# Side-chain substitutions in an antibody Fv designed against a PadR-family protein

A site that mixes lysine and arginine with exposed hydrophobic side chains poses a chemical problem: a binder must cover the nonpolar surface without leaving charged groups stripped of water and unpaired. The target here, a transcription regulator PadR N-terminal domain-containing protein from an Acidobacteriota bacterium, presented such a site across helices and loops. All structures and binding effects described below were computed, and none was measured.

Target sequence: MCKIERVPAPHRIPTLPPKEALILDLLVREPALYGLQLVAASKGRLKRGTVYVTLGRMEEKGYISSRLEDAPPEAGGLPRRIYEPTAFGRRVLDAWTHVARRLSPEFAR

Starting Fv: VH: QVQLVQSGAEVKKPGASVKVSCKASGYTFAEYDINWVRQAPGQGLEWMGEIDLAEGVTYYDEKFQGRVTMTRDTSISTAYMELSRLRSDDTAVYYCARANYKDGLSFDYWGQGTTVTVSS VL: DIQMTQSPSFLSASVGDRVTITCRASQSVDYVLAWYQQKPEKAPKRLIYKASTLDSGVPSRFSGSGSGTEFTLTISSLQPEDFATYYCQQVDDNPFTFGQGTKLEIK

Residues were numbered sequentially along each chain, not by an antibody convention. Each variant was made from, and compared with, the baseline, meaning the best design up to that point.

## 1. Light-chain V32Y

Light-chain V32Y appeared to lower predicted affinity for the target. Neither the starting Fv nor the variant could be placed reliably on the target, so no contacts explained the cost of this larger, aromatic side chain in CDR-L1. Valine was kept.

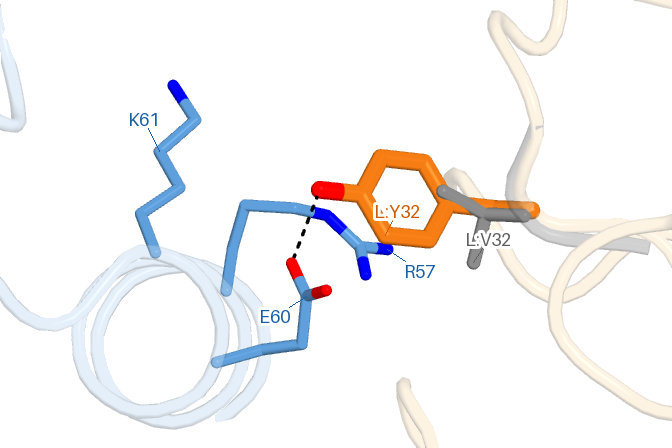
Light-chain V32Y near target R57, E60 and K61, with the old binder laid onto the new pose and the old side chain in gray, the new in orange and target residues in blue. Dashes in these pictures mark polar contacts in a single prediction; the text counts only contacts that most of the models share.

## 2. Light-chain D93Q

Light-chain D93Q was predicted to make the Fv a looser binder than the baseline. It removed a negative charge from CDR-L3, plausibly a disadvantage against a basic site, although the binding geometry was uncertain for both designs. Aspartate was retained.

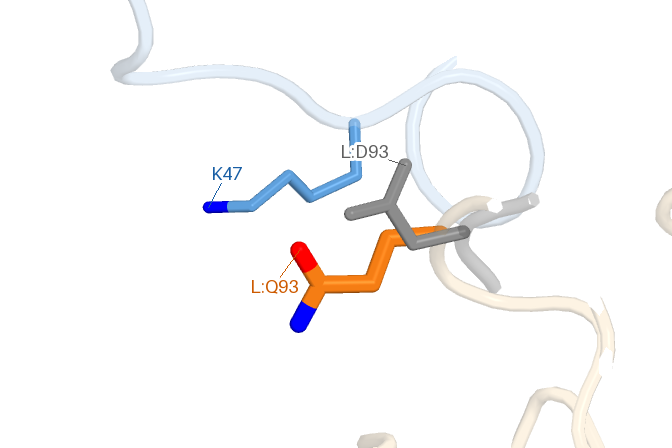
Light-chain D93Q beside target K47.

## 3. Heavy-chain D52Y

The computed effect of heavy-chain D52Y on affinity was beneficial. The previously uncertain complex took on a defined arrangement, in which the CDR-H2 tyrosine lay against target L36 and R48 and hydrogen-bonded to R48. Its ring presumably covered the leucine and the arginine's aliphatic stem better than a short, charged aspartate could. This variant became the baseline.

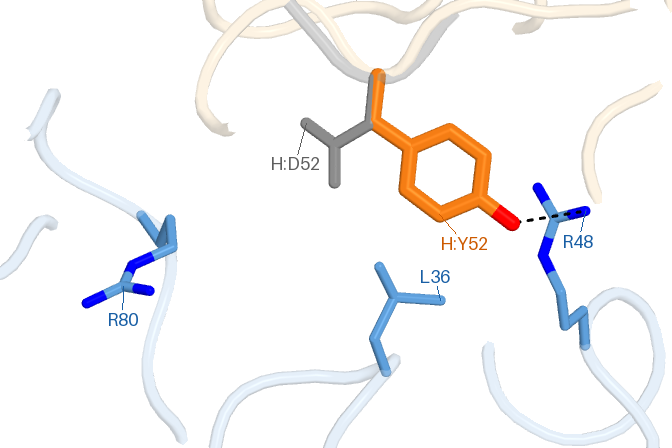
Heavy-chain D52Y with target L36, R48 and R80.

## 4. Light-chain D93R

With light-chain D93R, binding was expected to be compromised. The baseline aspartate rested against target K47, whereas the arginine variant had no dependable placement. Repulsion from the lysine was a plausible cause, and the earlier glutamine result suggested that losing the acid was itself costly. The baseline stood.

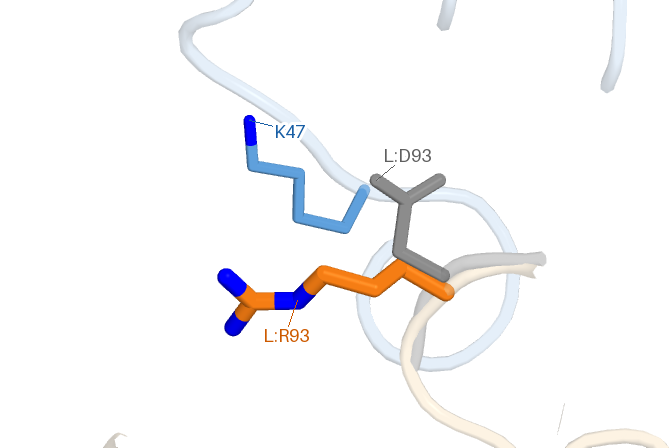
Light-chain D93R beside target K47.

## 5. Heavy-chain Y101K

Relative to the baseline, heavy-chain Y101K was predicted to favor complex formation strongly. The CDR-H3 tyrosine had contacted target Y52 and R81, with a hydrogen bond to R81, and lysine kept only the contact with target Y52. Elsewhere, heavy-chain E55 now met target L36, and heavy-chain Y59 met target R48. The gain may therefore have come from better seating of CDR-H2 in this particular background. The substitution was carried forward.

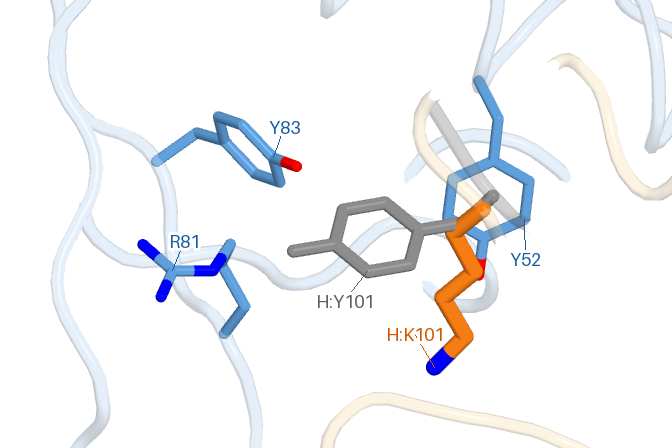
Heavy-chain Y101K with target Y52, R81 and Y83.

## 6. Light-chain Y31I

Light-chain Y31I seemed to leave modelled affinity higher. This CDR-L1 position stayed in contact with target V53 but gave up a hydrogen bond to target R57. A compact aliphatic side chain may have fitted the valine better, and a surface hydrogen bond often contributes little because water competes for it. Isoleucine entered the baseline.

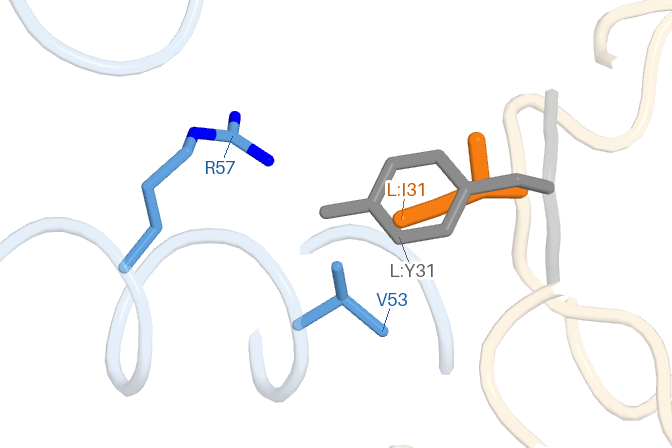
Light-chain Y31I with target V53 and R57.

## 7. Heavy-chain Y59H/G104A and light-chain D30G

Heavy-chain Y59H/G104A with light-chain D30G was predicted to give a far looser binder. Heavy-chain H59, in CDR-H2, lost the tyrosine's packing against target R48, and light-chain G30, in CDR-L1, lost the aspartate's salt bridge to target K19. In CDR-H3, alanine only grazed target G49, Y52 and V53, as glycine had.

Heavy-chain Y52, E55 and L105 also drew away from target Y52, L36 and G49, respectively. The lost packing and ion pair were likely contributors, but the substitutions were not tested separately. None was kept.

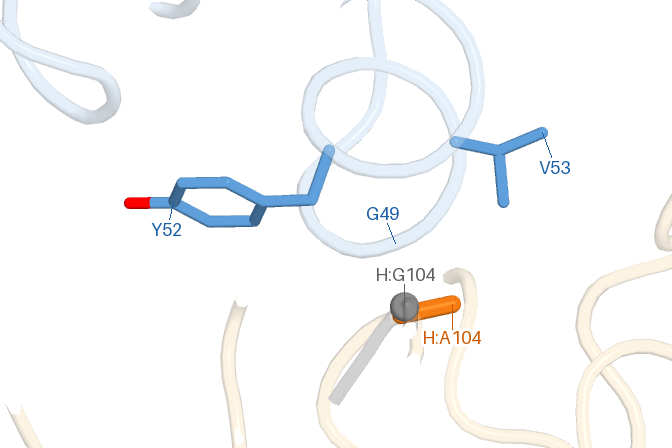
Heavy-chain G104A with target G49, Y52 and V53.

## 8. Heavy-chain Y52W

The expected effect of heavy-chain Y52W on affinity was detrimental. Tryptophan still covered target L36 and R48 but lacked the hydrogen bond to R48 and the contact with target Y52. Heavy-chain E55 parted from target Y34 and L36, and heavy-chain V57 from L36, suggesting that the larger ring displaced its own loop. A new backbone hydrogen bond from light-chain S28 to target K47 evidently did not compensate, and tyrosine stayed.

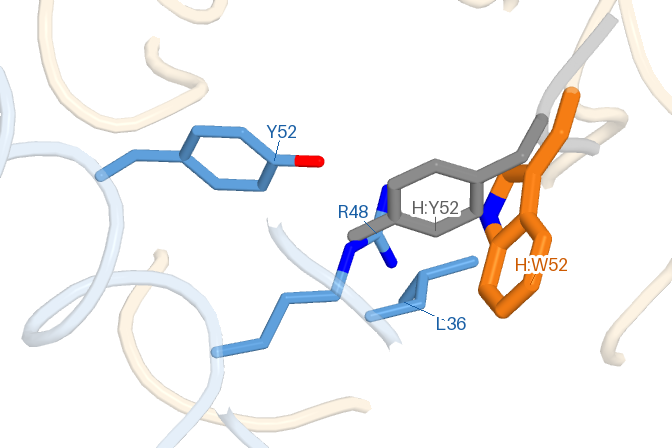
Heavy-chain Y52W with target L36, R48 and Y52.

## 9. Heavy-chain Y59E/K101I and light-chain V32S

With heavy-chain Y59E/K101I and light-chain V32S, binding was predicted to be severely compromised. Heavy-chain E59 did not maintain the contact with target R48, while I101 met target Y52 as lysine had. Light-chain V32 had nestled against target G49 and V53, but the smaller, polar serine merely brushed these and T50.

Heavy-chain Y52, E55 and V57 lost contact with target Y52, Y34 and L36, respectively. Heavy-chain E31 reached target L68 and heavy-chain D33 formed a salt bridge with target R48, but heavy-chain K102 approached the like-charged target R81. Poorer packing probably outweighed the gains, although no single substitution could be blamed. The baseline was unchanged.

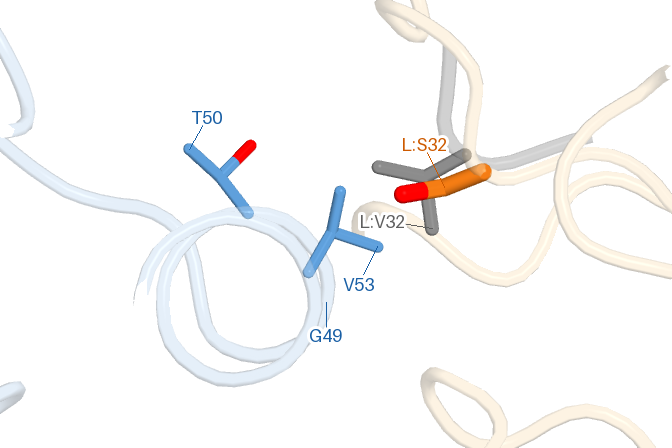
Light-chain V32S with target G49, T50 and V53.

## 10. Heavy-chain A54L

Relative to the baseline, heavy-chain A54L seemed to disfavor formation of the modelled complex. This CDR-H2 alanine had touched target L78, and leucine reached R80 as well. Light-chain S28 and D92 gained hydrogen bonds to target K47 and G49, respectively. However, heavy-chain Y52 separated from target Y52, and heavy-chain E55 from target Y34 and L36. The longer side chain may have extended its reach at its neighbors' expense, and it was not adopted.

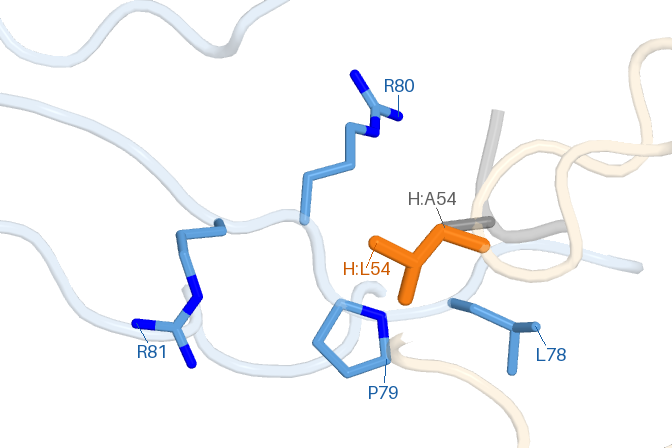
Heavy-chain A54L with target L78, P79, R80 and R81.

## 11. Heavy-chain Y52L/K101Y and light-chain V32I

Heavy-chain Y52L/K101Y with light-chain V32I appeared to leave computed affinity lower. Of the tyrosine's interactions, heavy-chain L52 retained only packing against target R48. Heavy-chain Y101 regained its contact and hydrogen bond with target R81, and light-chain I32 added target T50 to its contacts with G49 and V53.

Meanwhile, heavy-chain V57, Y59 and L105 disengaged from target L36, R48 and G49, respectively. These scattered losses offered a possible explanation without implicating any one substitution. The set was dropped.

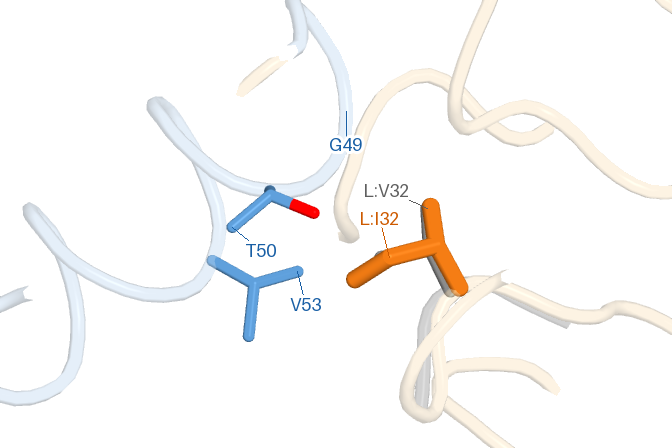
Light-chain V32I with target G49, T50 and V53.

## 12. Heavy-chain A54F and light-chain D92L/D93E

Heavy-chain A54F with light-chain D92L/D93E was expected to make the Fv a much looser binder. No reliable arrangement of the complex emerged, so only the former contacts offered clues. In CDR-L3, D92 had lain against target K47, made backbone-to-backbone hydrogen bonds with target R48 and G49, and hydrogen-bonded to both the backbone and side chain of target T50. Light-chain D93 had formed a salt bridge with target K47, and heavy-chain A54 had touched target L78.

Leucine cannot supply an aspartate's side-chain hydrogen bonds, but the longer glutamate or bulky phenylalanine may also have interfered. None was carried forward.

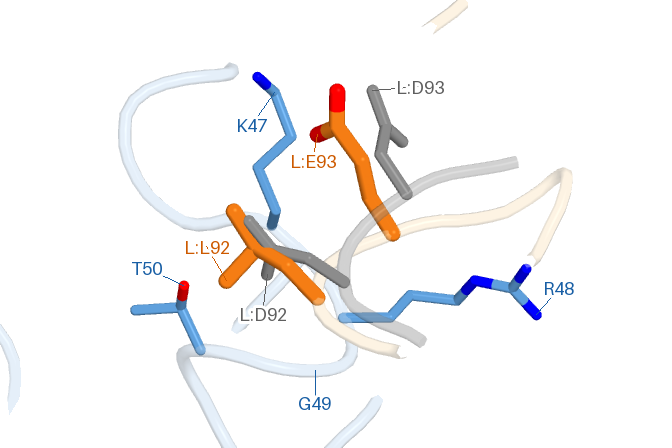
Light-chain D92L/D93E with target K47, R48, G49 and T50, the variant laid onto the earlier design's pose.

## 13. Heavy-chain Y52L/A54V/G56N

The predicted effect of heavy-chain Y52L/A54V/G56N on affinity was beneficial. Within CDR-H2, L52 kept target L36 but relinquished target R48 and Y52, while V54 touched target R80 in addition to L78. Heavy-chain N56, like the glycine before it, made no persistent target contact.

Light-chain S28 gained a backbone hydrogen bond to target K47, whereas heavy-chain E55 lost target Y34 and R80, and heavy-chain V57 lost target L36. These contacts did not readily explain the improvement, which may have reflected a joint change in loop shape. All three substitutions entered the baseline.

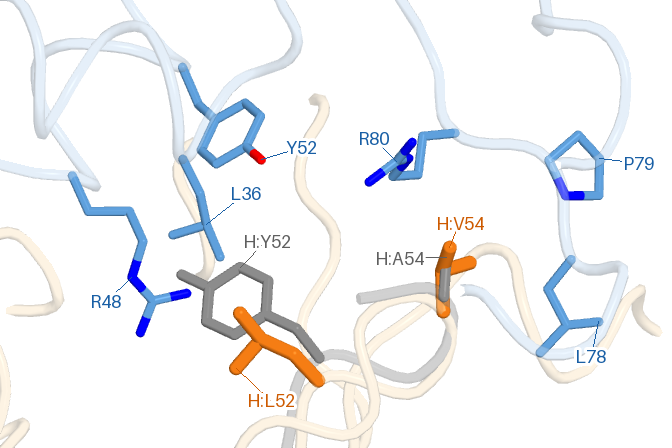
Heavy-chain Y52L/A54V with target L36, R48, Y52, L78, P79 and R80.

## 14. Heavy-chain L52I

With heavy-chain L52I, binding was expected to be essentially untouched. Both isomers rested on target L36, suggesting tolerance of either branching pattern. Heavy-chain E55 gained contact with target Y34 and a salt bridge to target R80, while heavy-chain L105 lost target G49. Leucine was retained.

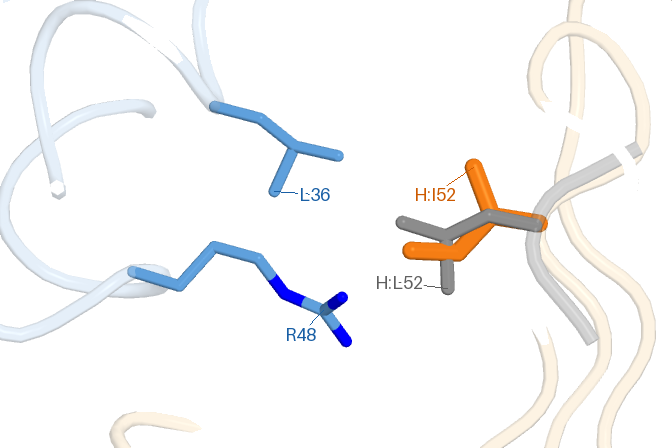
Heavy-chain L52I with target L36 and R48.

## 15. Heavy-chain K101Y

Relative to the baseline, heavy-chain K101Y seemed to leave predicted complex formation about the same. Tyrosine kept the contact with target Y52 and restored packing and a hydrogen bond with target R81. Heavy-chain E31 also formed a salt bridge with that arginine, while heavy-chain L105 lost target G49. Lysine's large advantage in variant 5 thus apparently depended on the rest of the design, which had since changed. Lysine remained.

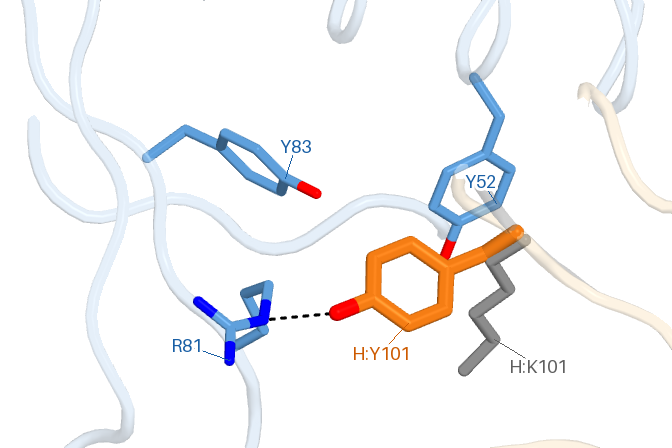
Heavy-chain K101Y with target Y52, R81 and Y83.

## The resulting design and the target's preferences

The best design overall was variant 13, which carried heavy-chain D52L/A54V/G56N/Y101K and light-chain Y31I and was predicted to bind far better than the starting Fv.

Final Fv: VH: QVQLVQSGAEVKKPGASVKVSCKASGYTFAEYDINWVRQAPGQGLEWMGEILLVENVTYYDEKFQGRVTMTRDTSISTAYMELSRLRSDDTAVYYCARANKKDGLSFDYWGQGTTVTVSS VL: DIQMTQSPSFLSASVGDRVTITCRASQSVDIVLAWYQQKPEKAPKRLIYKASTLDSGVPSRFSGSGSGTEFTLTISSLQPEDFATYYCQQVDDNPFTFGQGTKLEIK

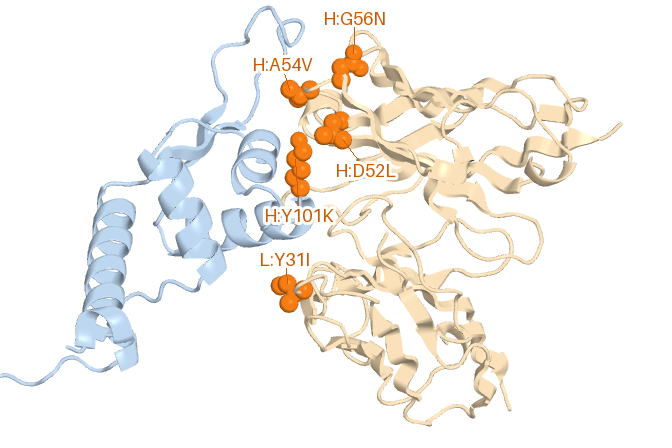
The whole final complex, with the target in pale blue, the binder in pale orange and side chains that differ from the start as orange spheres.

The predictions favored acidic and polar partners for the target's basic residues. Light-chain D92 hydrogen-bonded along target R48 to T50, and light-chain Q27, S28, D92 and D93 surrounded target K47. Light-chain D30 paired with target K19, and heavy-chain E50 with target R48. Of these binder positions, only D93 was varied alone, and aspartate outperformed both glutamine and arginine.

Nonpolar patches were best served by moderately sized aliphatic side chains: light-chain I31 and V32 on target V53, heavy-chain L105 across target R48, G49 and Y52, and leucine or isoleucine at heavy-chain position 52 on target L36. Heavy-chain V54 covered target L78 and R80, although it was favored only as a set with heavy-chain L52 and N56. In that setting, either lysine or tyrosine at heavy-chain position 101 suited target Y52.

The predictions argued against removing the light-chain acids and against excess bulk, as with tyrosine at light-chain position 32, tryptophan at heavy-chain position 52 or leucine at heavy-chain position 54. Overall, they favored a binder that preserved the polar network around target K47 to T50 and met the neighboring hydrophobic surface with compact side chains.